Substitutions in a minibinder against an Azospirillum DUF7210 protein

The target was a DUF7210 domain-containing protein from Azospirillum, and the sequence used may be just one domain of it. Its binding site combined an exposed strand edge, a neighboring helical surface and several charged side chains.

Target sequence: MKILTLISVKHDKKLHAPGTELDVPPGLAKELIESGCAERVLVDPPPTADEAETGKPTPTKAKA

Starting minibinder, 88 residues: SMLKRRIYDFIINSIRSDPDARDKDGNVLLPDEKDLLDDVDIIARYIESGFAIRLEVKYIDDGGPVILLFLYDKNGNIIMPLIQPLSN

The two are predicted to dock like this:
């Protein structure tokens, strides 16, 4: 899973500056995102309109 | 220095006391000593400036157990995670 660091992160024996893209295991990515140290990077661009038929177009909110 | 030794001992003792820092056979898992000493050097400089640390052991689905050493500023914000794999 690709993440973008929001602060300095030391991983894999390297000190990564803020704004660094890292490829890390999903479990580690989750911990860093939940603690506010990183954010998820979408690896694929948005699909074309023709490729979106099975995706979740919008989330359903209880406040409708 | 005495500060670095105290930091190192704190981390090692925390890992040895943590039941999650075990392999499937119950053996204690530890970080690589040289890599941990590099982290201790970093941590010591921040602690001398009034920062704090916390240690968490986490199981990573495809990476095995790791420790996360979080440096906190005076406002309680995380400023740097240092991540070490645990192994025998």
């Amino acid at each position: 899973m690709k993440i973008l660091t929001l602060i300095s992160v030391k991983h894999d024996k390297k000190l990564h500056a803020p704004g660094t893209e890292l490829d890390v295991p999903p479990g580690l990515a989750k911990e860093l995102i939940e603690s506010g140290c990183a954010e998820r990077v979408l690896v694929d661009p948005p699909p074309t309109a023709d490729e979106a038929e099975t995706g979740k177009p919008t989330p359903t909110k209880a406040k409708a | 220095s005495m500060l670095k030794r105290r930091i190192y001992d704190f981390i090692i003792n925390s890992i040895r006391s943590d039941p999650d820092a075990r392999d499937k056979d119950g053996n204690v898992l530890l970080p690589d000593e040289k890599d941990l000493l590099d982290d201790v050097d970093i941590i010591a400089r921040y602690i001398e400036s009034g920062f704090a640390i916390r240690l968490e052991v986490k199981y990573i689905d495809d990476g095995g157990p790791v420790i996360l050493l979080f440096l906190y500023d005076k406002n309680g914000n995380i400023i740097m995670p240092l991540i070490q794999p645990l192994s025998n």

In the starting model, the binder's third strand ran along the target's strand, with P81 and I83 making backbone hydrogen bonds to target K10. Binder I60, L68 and F70 lay against the helical surface, while D35, D39 and K58 formed salt bridges with target K13, K10 and E31, respectively.

All structures and binding changes here were computed, not measured, and reflect how a structure prediction model rated each variant's interface. In each round, a script made substitutions in the baseline, meaning the best design so far.

Round 1 tried P81Y, which was predicted to weaken binding greatly. The proline had nestled among target I7, V9, L32 and C37. Tyrosine lost I7 but added hydrogen bonds to target S35 and the S8 backbone. Meanwhile, binder F70 lost target S35 and binder I83 lost target L32, suggesting that the big ring fitted only at its neighbors' expense. The baseline kept its proline.

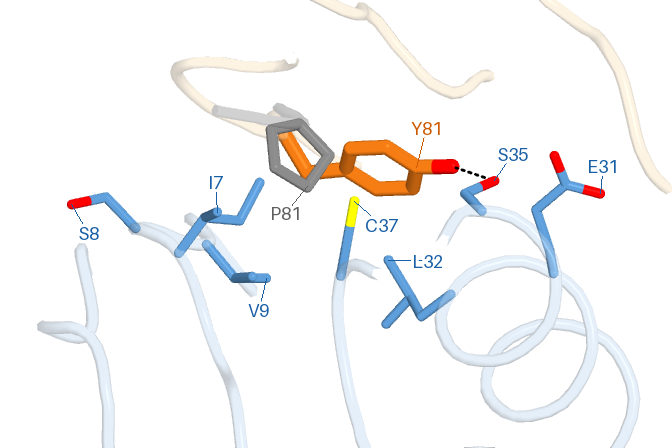
P81Y is shown with the old side chain in gray, the new one in orange, and target residues including V9, L32, S35 and C37 in blue. Each close-up shows one of several predicted models, with close polar atoms joined by dashes; the text goes by what most predictions agree on, which may be fewer bonds.

In round 2, M80V sent computed binding far down and was discarded. This third-strand methionine had touched target S8 and L15, whereas valine touched S8 and V9. Valine generally suits strands, so the likelier problem was that its short side chain could not reach L15.

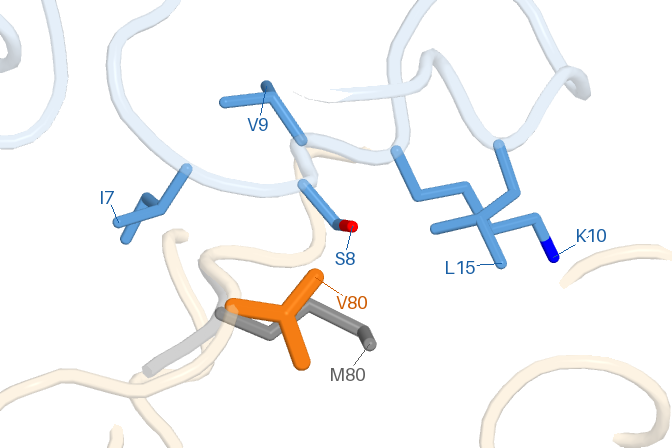
M80V is shown beside target S8, V9 and L15.

Round 3 made I53V, and predicted binding improved. Neither side chain at this first-strand position kept in contact with the target, although binder I78 gained a contact with target S35. Removing a methyl group may have adjusted the binder's own packing, but the contacts gave no clear explanation. I53V entered the baseline.

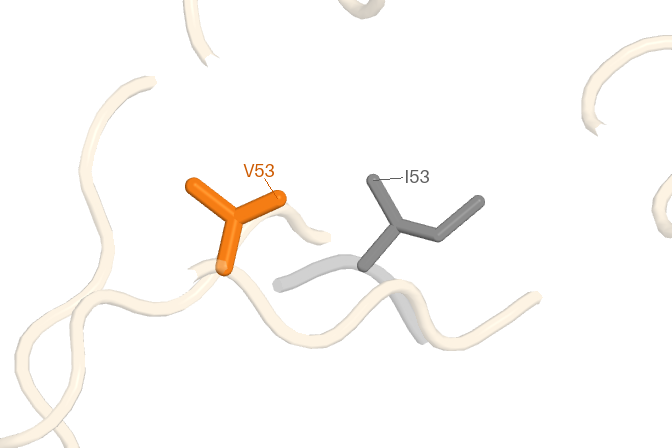
I53V is shown with the old binder laid onto the new pose and no target residue close enough to draw.

With M2S + D9E in round 4, predicted binding was essentially unchanged. Both positions lay in the binder's first helix and had no lasting target contact before or after, which fits the neutral result. Neither substitution was kept.

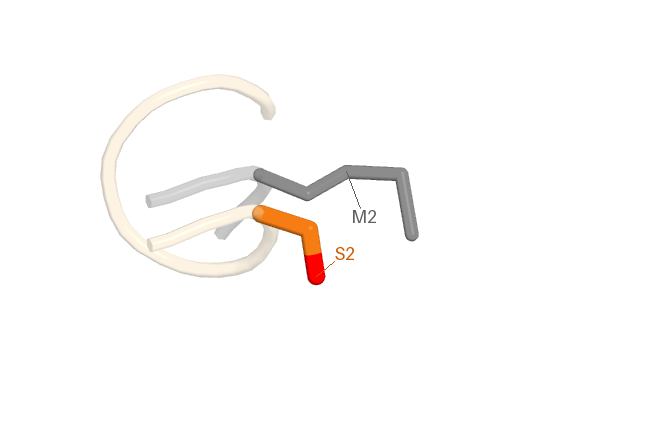
M2S is shown with no target residue near enough to appear.

Round 5 combined D35G + L82Y and ranked lower than the baseline. Glycine removed the salt bridge from the binder's second helix to target K13, and may also have loosened that helix. On the third strand, tyrosine touched target K10 as leucine had, but neighboring I83 lost target L32. Either substitution could have been responsible, and both were dropped.

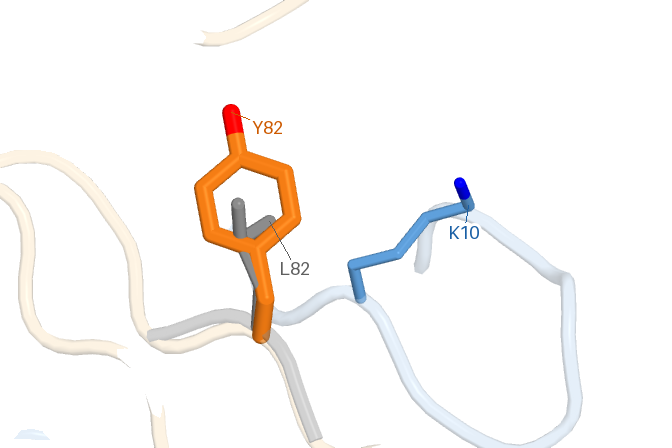
L82Y is shown next to target K10.

In round 6, D39N + L68W was computed to be highly unfavorable. Binder D39 had paired with target K10, and L68, on the second strand, had rested against target L28. The variant could not be placed reliably, leaving no new contacts to interpret. Lost charge and crowding by tryptophan were both plausible causes, and the baseline stood.

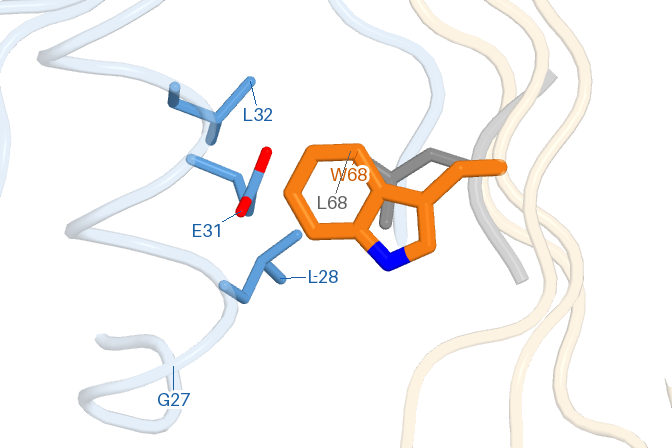
L68W is shown with target G27, L28, E31 and L32.

Round 7 tested I83F, and predicted binding was sharply reduced. Phenylalanine preserved the backbone bond to target K10 and the contacts with H11, L28 and L32, and even added V9. The contacts alone did not explain the drop, though a flat, rigid ring may fit this spot less well than a branched aliphatic chain. Isoleucine stayed.

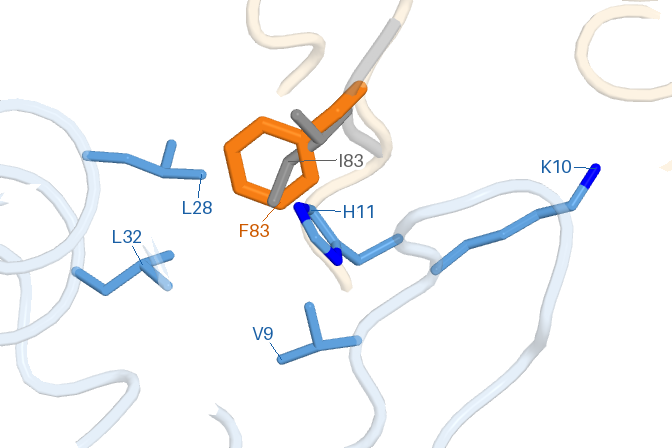
I83F is shown among target V9, K10, H11, L28 and L32.

L82H, in round 8, ranked far lower and was rejected. Leucine had lain against target K10, whose long hydrocarbon stem offers a nonpolar surface despite its charged tip. With histidine, the model found no trustworthy arrangement of the complex. A polar ring may be a poor cover for that stem in the middle of the strand pairing.

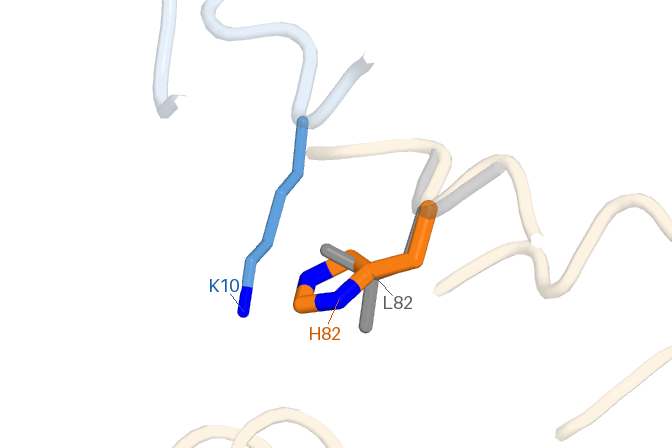
L82H is shown alongside target K10.

Round 9 introduced K34D + D39N, both in the second helix, and the pair was predicted to strengthen binding. N39 replaced the salt bridge to target K10 with a hydrogen bond, while binder D38 picked up a salt bridge to that lysine. Contact with target L32 passed from binder I83 to L68, and binder I78 lost target S35.

Position 34 had no steady target contact in either form, but its new negative charge may have suited this lysine-rich site. Both substitutions joined the baseline, with the credit unresolved. Since D39N was tolerated here, L68W became the likelier culprit in round 6.

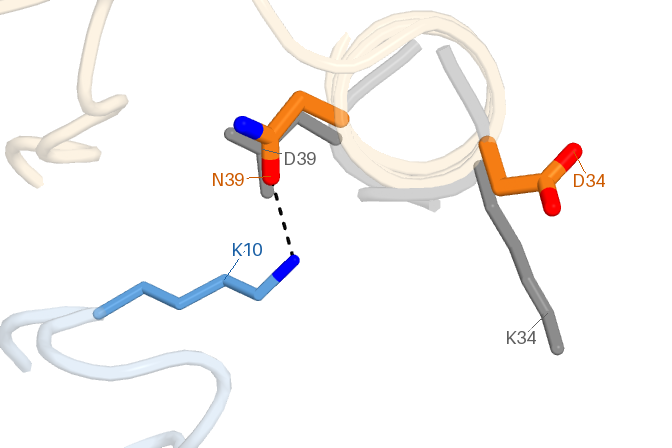
K34D + D39N is shown with target K10.

In round 10, I42D + I83Q made computed binding fall steeply. Binder I42, in the second helix, had leaned on target K10, while the I83 side chain had met target H11 and L28. No dependable pose emerged for the variant. Making both hydrophobic positions polar probably made them costly to bury, and the pair was discarded.

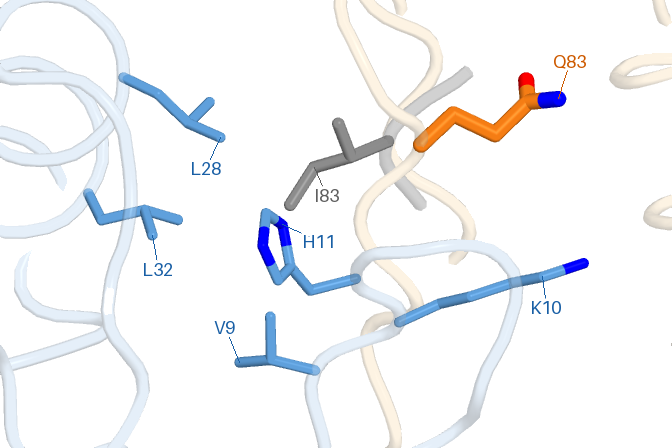
I83Q is shown near target V9, K10, H11, L28 and L32.

Round 11 brought D62N + P81A, which was computed to be favorable. Loop residue D62 had hydrogen-bonded to the backbone of target G27, whereas asparagine only grazed G27 and L28. Alanine gave up proline's side-chain contacts but made backbone hydrogen bonds to target S8 as well as K10. Elsewhere, binder F70 gained target C37, D38 lost its salt bridge, and L68 moved off target L28.

Unlike proline, alanine has a backbone NH to donate, so it may have extended the strand pairing without the bulk of tyrosine, which had also bonded to S8. Its effect was not separated from that of D62N, and both were carried forward.

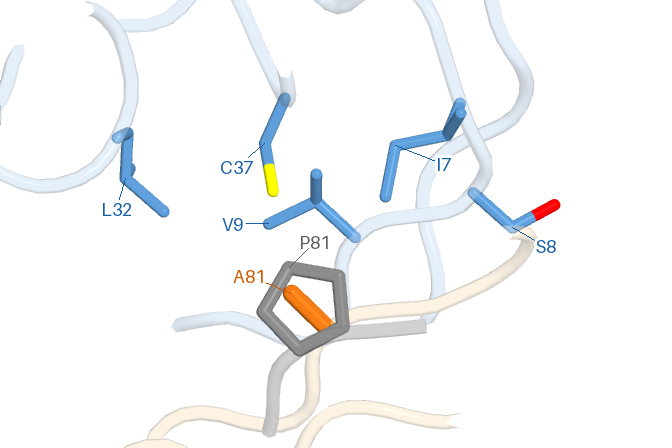
P81A is shown with target I7, S8, V9, L32 and C37.

F70N + M80Y followed in round 12 and was predicted to weaken binding severely. On the second strand, F70 had covered target S35 and C37, which asparagine hardly reached. Tyrosine retained methionine's contacts with target S8 and L15, but the binder shifted on the target. Losing the aromatic cover was a plausible cause, though added bulk at position 80 could also have mattered. Neither was adopted.

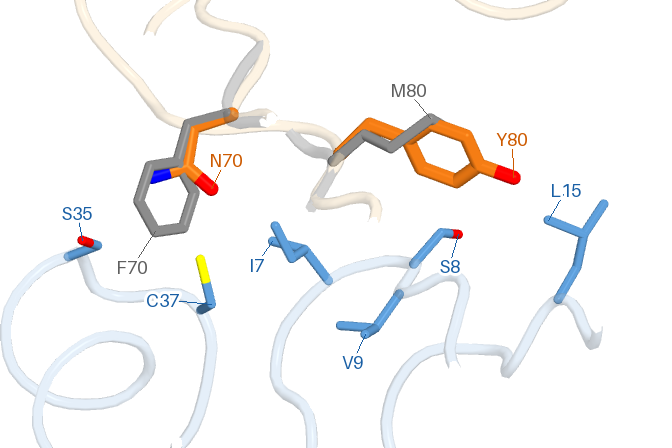
F70N + M80Y is shown near target S8, L15, S35 and C37, with the old binder laid onto the new pose.

Round 13 took I83Q alone, and it ranked far below the baseline. Glutamine kept the backbone bond to target K10 and hydrogen-bonded to H11, but lost isoleucine's packing against H11 and L28. Binder N62 and L68 gained contacts with target L28, apparently without making up for that nonpolar fit. Isoleucine was retained.

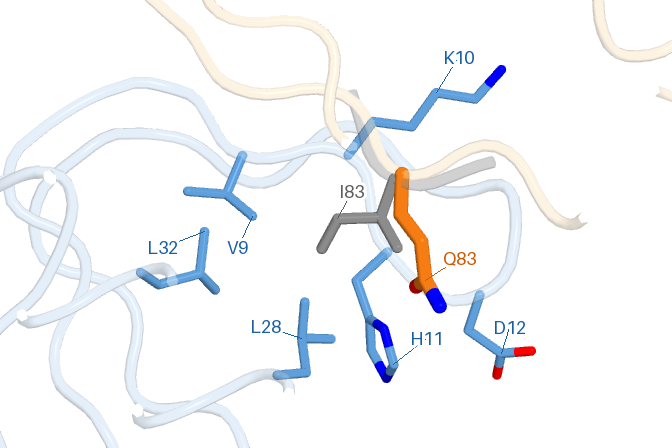
I83Q is shown with target residues including K10, H11, D12 and L28.

In round 14, K58R left predicted binding about level. Arginine preserved this first-strand position's salt bridge to target E31 and added a hydrogen bond to S35, while binder I60 lost target L28. Either positive side chain seemed adequate here, and the baseline kept lysine.

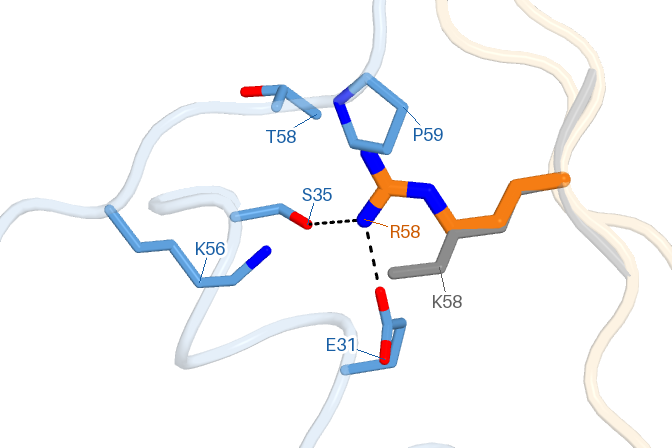
K58R is shown with target residues including E31 and S35, with the old binder overlaid on the new pose.

Round 15 paired G63S + F70Q, and computed binding went down. Loop position 63 traded a faint touch on target G27 and L28 for one on P25. Glutamine only brushed target S35 and C37, much as asparagine had. New salt bridges from binder D32 and D35 to target K13 and K10 came with lost contacts at binder I42, I60 and M80. Charge pairing seemed a poor exchange for packing, and the variant was set aside.

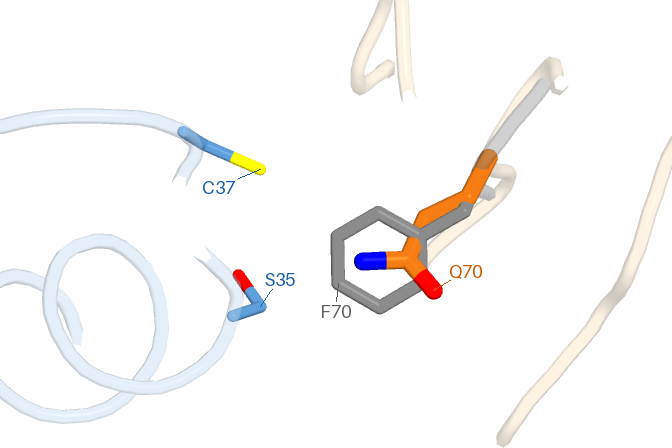
F70Q is shown beside target S35 and C37.

In round 16, D35G + L68G reduced predicted binding and was not kept. The glycines erased the salt bridge from binder D35 to target K13 and the contact between L68 and target E31. Binder I42 and F70 also lost target K10 and S35, respectively. The missing side chains or a floppier helix and strand could explain the decline.

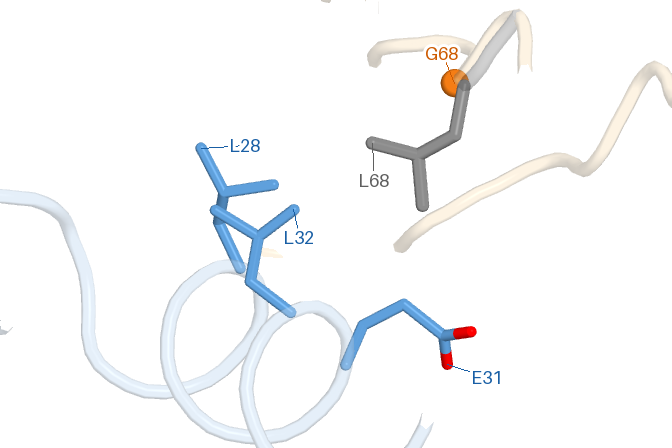
L68G is shown with target L28, E31 and L32.

The best design overall was the baseline from round 11, carrying K34D + D39N + I53V + D62N + P81A. It ranked far higher than the start, and its interface was predicted with confidence.

Final sequence: SMLKRRIYDFIINSIRSDPDARDKDGNVLLPDEDDLLDNVDIIARYIESGFAVRLEVKYIDNGGPVILLFLYDKNGNIIMALIQPLSN

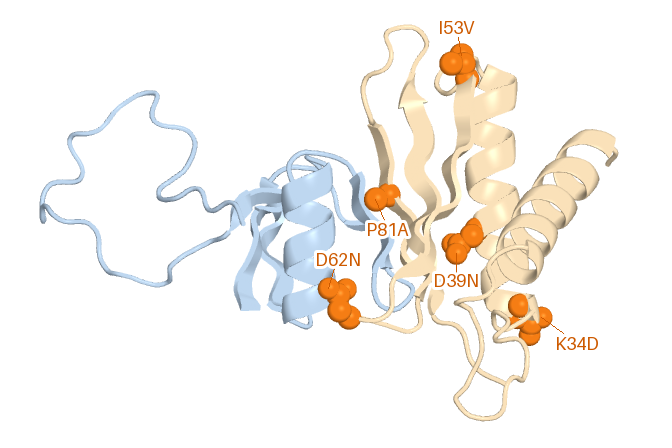
The whole final complex is shown with the target in pale blue, the binder in pale orange, and side chains that differ from the start as orange spheres.

Taken together, the predictions favored a binder strand that paired with the backbone of target S8 and K10 through positions 81 and 83. The best design had a small residue with a free backbone NH at 81. Around it, the preferred side chains were nonpolar and nonaromatic: a long methionine at 80 reaching target L15, leucine at 82 along target K10, and isoleucine at 83 against target H11 and L28.

Beside that strand, the predictions favored keeping phenylalanine at 70 over target S35 and C37, leucine at 68 against the target helix, and isoleucine at 42 by target K10. They also favored an acidic second helix, with D35 facing target K13 and a neutral hydrogen-bonding residue accepted at 39, although all of these preferences came from paired substitutions. Either lysine or arginine served at 58, opposite target E31.

The changes to avoid, by these predictions, were large rings at 81 or 83, a short side chain at 80, polar replacements at 82 or 83, and probably polar residues at 70 and either tryptophan or glycine at 68. Extra side-chain hydrogen bonds did not rescue variants that disturbed the close nonpolar fit around the paired strands.